# Tuning a nanobody against an acyl carrier protein

The target, an acyl carrier protein from Actinomadura: MQEHTRQRPTSEALRAMVAEIMEIDVGEVTPEASFPTDLGMDSLQKTAVVVAMEQRFGVTLAPEQAAEARSVDDLLRLVGGEV

The starting nanobody: QVQLQESGGGLVQAGGSLRLSCAASGNIFNIIVMGWYRQAPGKERELVASITTRGGTLYADSVKGRFTISRDNAKNTVYLQMNSLKPEDTAVYYCAAFVLEGDGYYPGGFSLQWYWGQGTQVTVSS

Here is the predicted structure of the unmutated complex.
């Protein structure tokens, strides 16, 4: 099991990271779940998610890309290079 | 392993100002964001302001233009300057820090941990 890596994250790894930060069950963090509306994520929690993602996966997200990401699927797209 | 110590709360008249401080100690190099939440009686806790180690700030809409969060890296202290206070700002204010910790004690992973202060009461009289 990979705990930290510079490799591209999987949906499962991002879901687990978000669940850990939000202190909720990973089952609630579906790939499509909206951070603000489905998970109740506030701006500080989202900042924590973005910074943790950058640190764990060795990426740097542009602020506007980070602001536009509203789900695990969105985050995965940003680091996977998908448009 | 992070301790947060809050100070600066109190009673103030509407229109007045207060400055809250949150001093961090312990393994502070792994703190990646700090911020202030508040909770009024009978209400849910809400985010007030946050600041990252790189200085990025965010504010709740209800406090924009009145509150300023800042950081003194030499003192490992985050401040919340609260101006033009209103009775609806009355709440217990909590400092929070988010820590990303990776060490040999937990082989194979980073630890993600929230730390909280004990809270400081701010009361704004009309």
């Amino acid at each position: 099991m990979q705990e930290h890596t510079r490799q591209r994250p999987t949906s499962e790894a991002l879901r687990a990271m978000v669940a850990e930060i939000m202190e909720i069950d990973v089952g609630e963090v579906t790939p499509e779940a909206s951070f603000p509306t489905d998970l109740g994520m506030d701006s500080l929690q989202k900042t924590a998610v973005v910074v943790a993602m950058e640190q764990r996966f060795g990426v740097t997200l542009a602020p506007e890309q980070a602001a536009e990401a509203r789900s695990v699927d969105d985050l995965l797209r940003l680091v996977g290079g998908e448009v | 392993q992070v301790q947060l110590q809050e100070s600066g709360g109190g009673l103030v008249q509407a229109g007045g100002s207060l400055r809250l401080s949150c001093a961090a100690s312990g393994n502070i190099f792994n703190i990646i964001v700090m911020g202030w939440y508040r909770q009024a009686p009978g209400k849910e806790r809400e985010l007030v302001a946050s600041i990252t180690t790189r200085g990025g700030t965010l504010y709740a809409d209800s406090v924009k233009g009145r509150f300023t969060i800042s950081r003194d890296n030499a003192k490992n202290t985050v401040y919340l300057q609260m101006n033009s206070l209103k009775p609806e700002d009355t709440a217990v204010y909590y400092c929070a820090a988010f820590v990303l910790e990776g060490d040999g004690y937990y082989p194979g992973g980073f630890s993600l941990q929230w730390y909280w202060g004990q809270g400081t009461q701010v009361t704004v009289s009309s």

The site is mostly helical. The target's M17, I21, L44, A48, V51 and A52 offer nonpolar surface, alongside the polar or charged E20, E23, D42, S43, Q45, T47, Q55 and R56. The starting nanobody meets it with all three binding loops (CDR1, CDR2 and CDR3), plus framework residues Y37 and L47. All structures here are computed, so every binding effect is a prediction rather than a measurement.

## 1. L112Y

L112Y, in CDR3, makes for a better predicted binder. Leucine rests against the target's E20 and I21, with a backbone hydrogen bond to E20. Tyrosine gives up that bond but keeps both neighbors, reaches target M17 and hydrogen-bonds to target R56. A ring with a polar tip seems to suit this mixed surface, and the mutation carries forward.

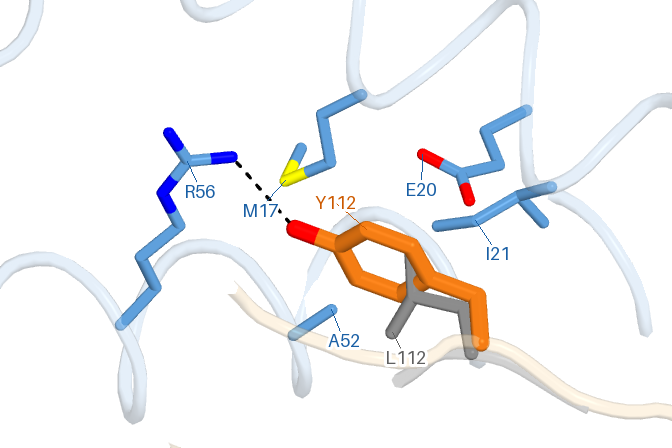
L112Y, with the old side chain in gray, the new one in orange and target M17, E20, I21, A52 and R56 in blue. In every panel, a dashed line is a polar contact in that particular model; the text counts only contacts that most of the models share.

## 2. L58D and G108S

L58D with G108S versus the best design so far: the predicted advantage goes to the variant. In CDR2, leucine merely leans on target S43, whereas aspartate hydrogen-bonds to it. Position 108, in CDR3, has no lasting target contact before or after. The new bond is the likelier explanation, though neither mutation is tested alone. Both are kept.

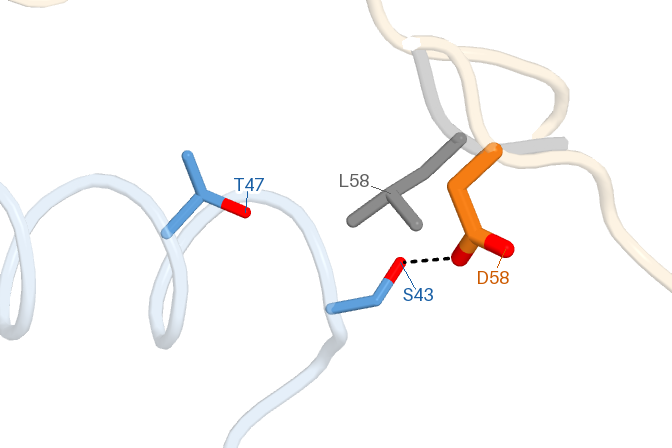
L58D beside target S43 and T47.

## 3. F98Y

The F98Y variant is predicted to perform worse than the best design so far. Either ring at this CDR3 position touches target I21 and A48. Elsewhere, binder L100 loses target A52 and Q55, and binder F110 loses target R56. The added hydroxyl may shift the loop, at a cost that new contacts from binder Y112 and W114 do not repay.

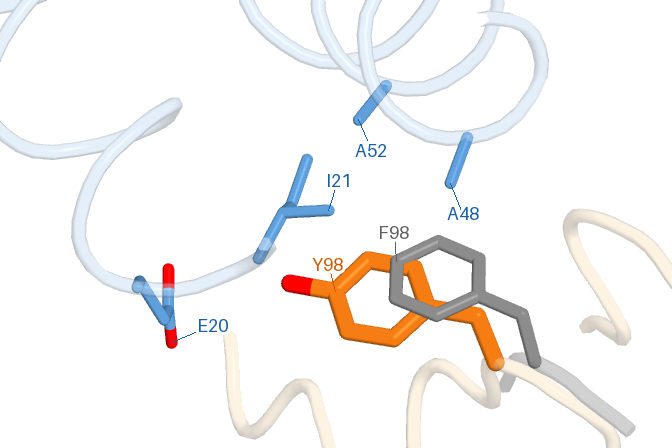
F98Y among target E20, I21, A48 and A52.

## 4. S108Y

The sequence containing S108Y is expected to bind about as tightly as before. Neither serine nor the much larger tyrosine settles against the target, so the extra surface apparently goes unused. S108 stays.

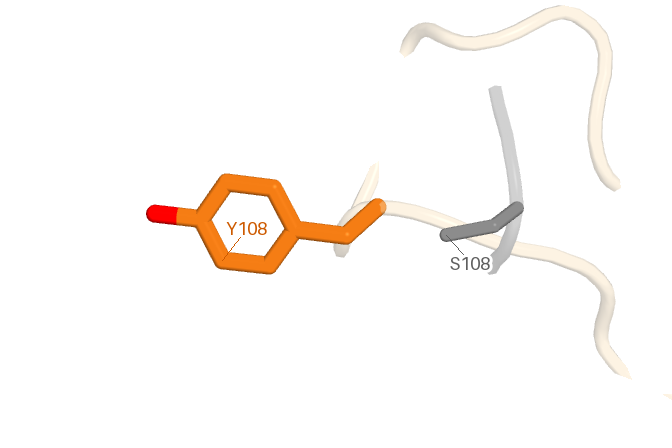
S108Y, with the old binder laid onto the new pose and no target residue close enough to draw.

## 5. V33I

V33I, in CDR1, leaves predicted binding essentially unchanged. Isoleucine keeps valine's contact with target L44 and extends to T47, while binder W114 picks up target E23. The added contacts bring no clear benefit, and V33 remains.

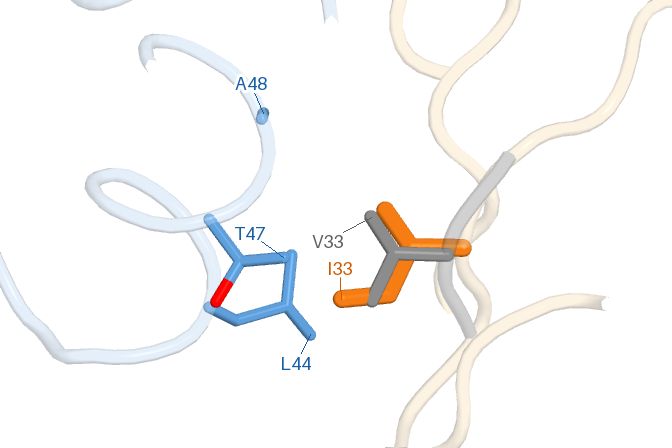
V33I near target L44, T47 and A48.

## 6. L100F and S108P

L100F with S108P, both in CDR3, versus the best design so far: the prediction favors the existing design. Leucine lies against target A52 and Q55, but phenylalanine only grazes Q55. Binder Y112 also loses target M17 and its hydrogen bond to R56. Proline makes no stable target contact, yet its rigidity could disturb the loop, as could the bulkier ring.

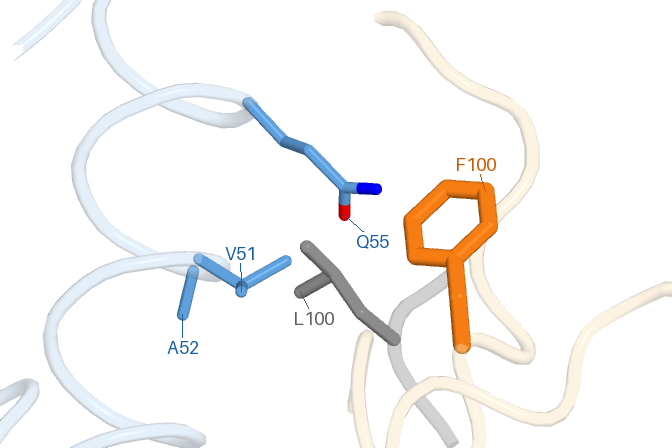
L100F beside target V51, A52 and Q55.

## 7. R54Y and D58W

The variant with R54Y and D58W, both in CDR2, is predicted to perform far worse than the best design so far. Tryptophan touches target S43 without aspartate's hydrogen bond, and binder L100 loses target A52 and Q55. Binder R54 forms a salt bridge with target E54 in the starting design, but here neither it nor tyrosine has a steady partner. Bulk at position 58 is a plausible cause, though it is not isolated.

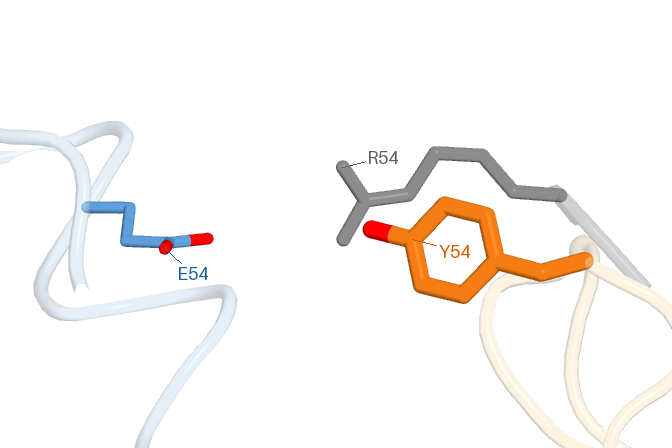
The binder's R54Y near the target's E54.

## 8. F98H

The sequence containing F98H is expected to bind far more loosely. Histidine keeps target A48 but loses I21. Binder Y37 also parts from target L44, and binder L100 from target A52 and Q55. Together with F98Y, this suggests that a more polar ring is a poor match for this nonpolar patch.

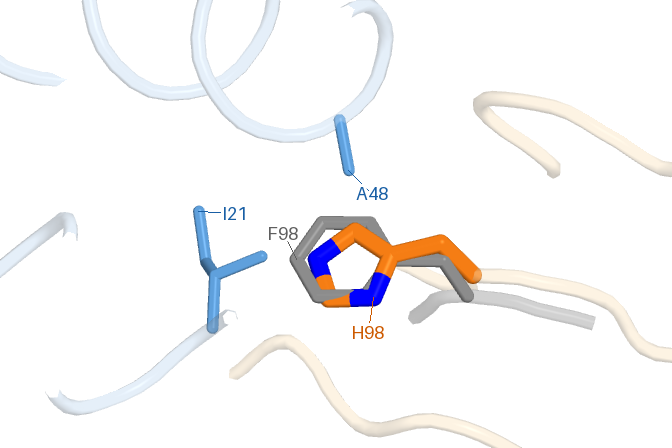
F98H beside target I21 and A48.

## 9. F98L and W114F

F98L with W114F makes for a far worse predicted binder. Leucine retains target I21 and A48. Further along CDR3, phenylalanine still meets target L44 and Q45, but loses A48 and, lacking tryptophan's ring NH, the hydrogen bond to the target's I21 backbone. Binder Y112's bond to target R56 also disappears. The missing bonds probably matter, but either mutation could contribute.

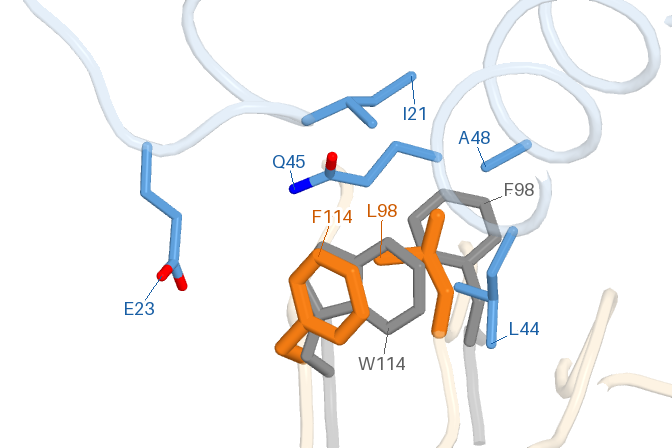
W114F and F98L among target I21, E23, L44, Q45 and A48.

## 10. S108T

S108T versus the best design so far is a predicted tie. Threonine adds a methyl group but, like serine and tyrosine, finds no consistent partner on the target. Serine is retained.

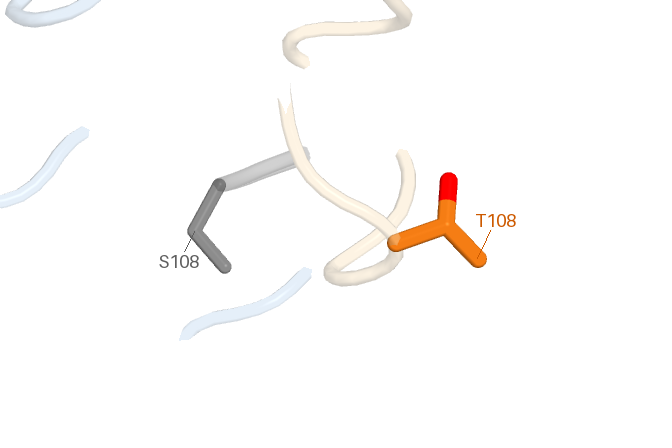
S108T, with the old binder overlaid on the new pose and no target residue within drawing range.

## 11. V33P and M34Q

The variant with V33P and M34Q, both in CDR1, is modeled as on par with the best design so far. Proline adds target T47 and A48 to valine's L44 contact, while glutamine, like methionine, only brushes target L44. Binder R54 also regains its salt bridge with target E54. The contacts do not explain why these gains yield a tie, and neither mutation is kept.

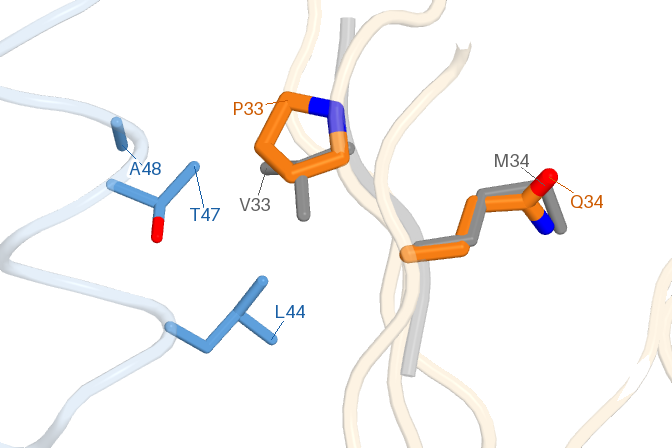
V33P and M34Q near target L44, T47 and A48.

## 12. I32L and F110L

The sequence containing I32L and F110L is predicted to bind much more loosely. In CDR1, position 32 touches target V51 either way. In CDR3, leucine loses the contact that F110 makes with target R56, while binder L100 loses target A52 and Q55 and binder Y112 loses target M17. Aromatic rings often pair well with arginine, which may explain part of this joint result.

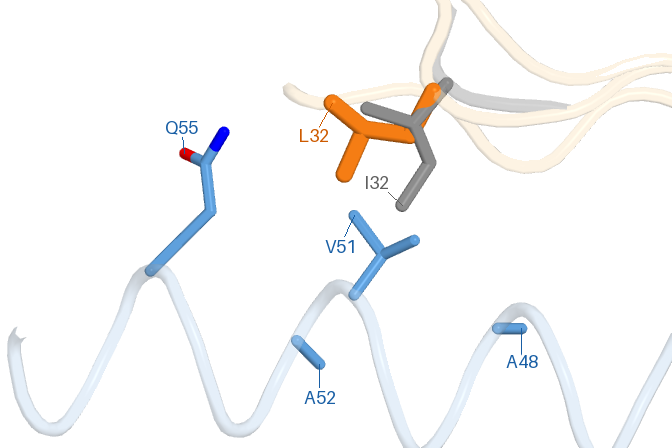
I32L among target A48, V51, A52 and Q55.

## 13. D58W and Y112W

D58W with Y112W makes for a much poorer binder in the prediction. This time W58 does hydrogen-bond to target S43. W112, however, touches only target A52 and R56, giving up M17, E20, I21 and the hydrogen bond to R56. Binder L100 loses its partners too. The larger rings may unseat the binder even with the S43 bond in place.

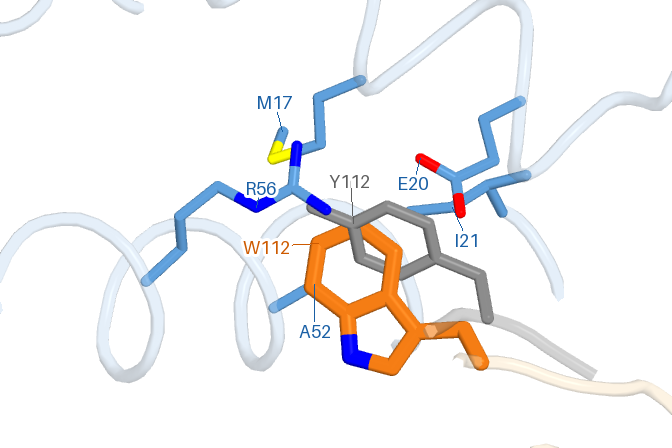
Y112W among target M17, E20, I21, A52 and R56.

## 14. G35W and R54H

G35W with R54H versus the best design so far: a large predicted advantage to the existing design. The variant has no reliable modeled pose, so its contacts cannot be read. Binder G35, in CDR1, just skims target L44, and tryptophan may not fit where glycine does. A contribution from R54H remains possible.

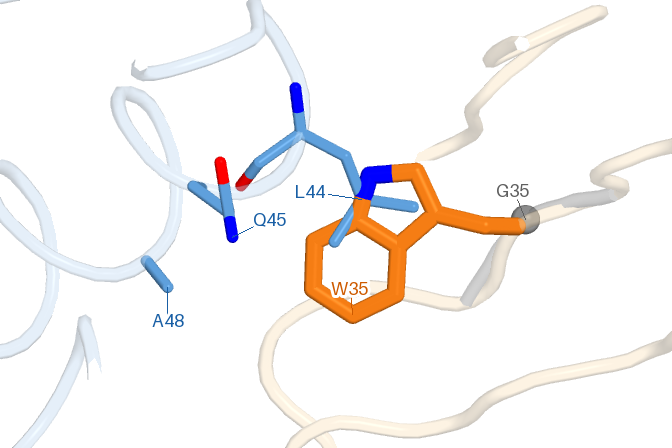
G35W near target L44, Q45 and A48, with the variant laid onto the earlier design's pose.

## 15. V33M and D58K

The variant with V33M and D58K is expected to perform far worse than the best design so far. Methionine spreads from target L44 to T47, A48 and V51, but lysine loses the hydrogen bond to target S43 and scarcely meets the surface. Binder L100 loses both partners, and binder Y112 loses target M17. The charge reversal, crowding by methionine, or both could be responsible.

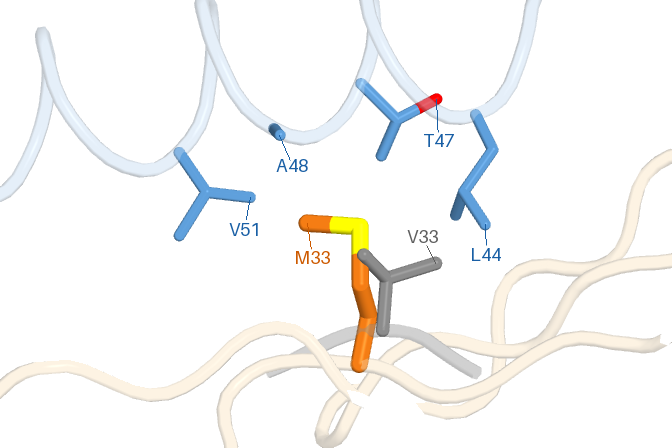
V33M beside target L44, T47, A48 and V51.

## 16. D58E and Y112W

The sequence containing D58E and Y112W is computed to bind far more loosely. Glutamate keeps aspartate's charge but is longer, and touches target S43 without a hydrogen bond. W112 retains target M17, E20 and A52, but loses I21 and merely rests against R56. Binder L100 also loses target A52. Even these conservative swaps seem to upset hydrogen-bond geometry, though their effects cannot be separated.

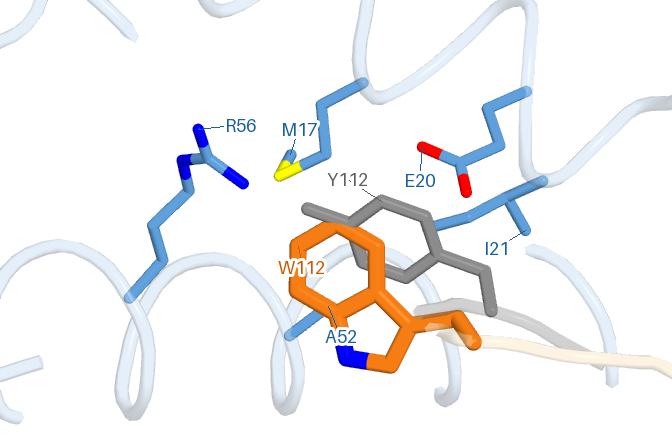
Y112W beside target M17, E20, I21, A52 and R56.

## 17. L100K

L100K makes for a worse predicted binder. Lysine leaves target A52 and hardly reaches Q55, while binder Y112 loses target M17, E20 and I21. A new backbone hydrogen bond between binder F110 and target R56 does not compensate. This spot appears to prefer a compact nonpolar side chain to a long, charged one.

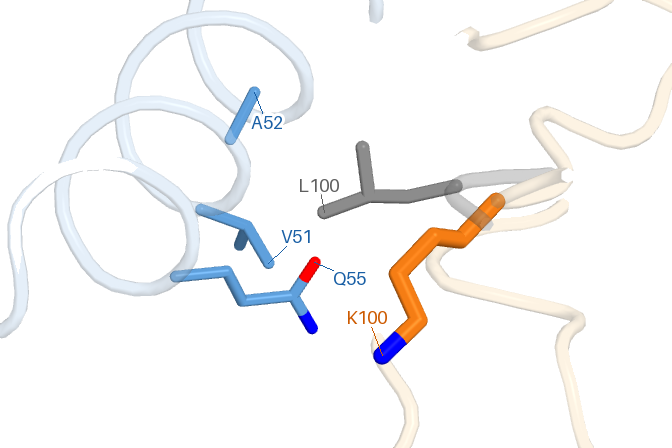
L100K near target V51, A52 and Q55.

## What this target wants

The best design overall is variant 2, carrying L112Y, L58D and G108S. It is predicted to bind far better than the starting nanobody, with moderate confidence in the modeled interface.

Its sequence: QVQLQESGGGLVQAGGSLRLSCAASGNIFNIIVMGWYRQAPGKERELVASITTRGGTDYADSVKGRFTISRDNAKNTVYLQMNSLKPEDTAVYYCAAFVLEGDGYYPSGFSYQWYWGQGTQVTVSS

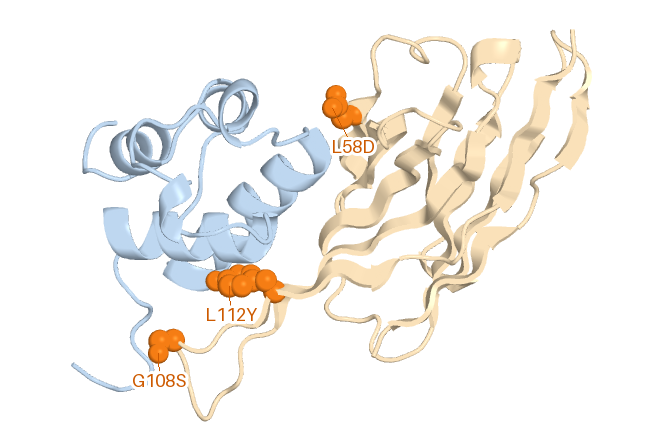
The final complex, with the target in pale blue, the binder in pale orange and side chains that differ from the start as orange spheres.

The predictions favor an interface carried largely by the binder's CDR3. They prefer tyrosine at 112, covering target M17, E20, I21 and A52 while hydrogen-bonding to R56. They also favor nonpolar F98 against target I21 and A48, and compact L100 against target A52 and Q55. Many weaker variants lose those L100 contacts even when the mutation lies elsewhere.

Paired mutations give less direct support to binder F110 beside target R56, binder W114 bonded to the target's I21 backbone, and a short hydrogen-bond acceptor, binder D58, facing target S43. The framework's Y37 and L47 cover target D42 and L44 but are never varied.

Binder position 108 tolerates tyrosine or threonine, and position 33 isoleucine, without predicted gain. The predictions argue against polar rings at 98 and lysine at 100 and, more tentatively, against extra bulk at 35, 58, 100 or 112 and smaller side chains at 110 or 114.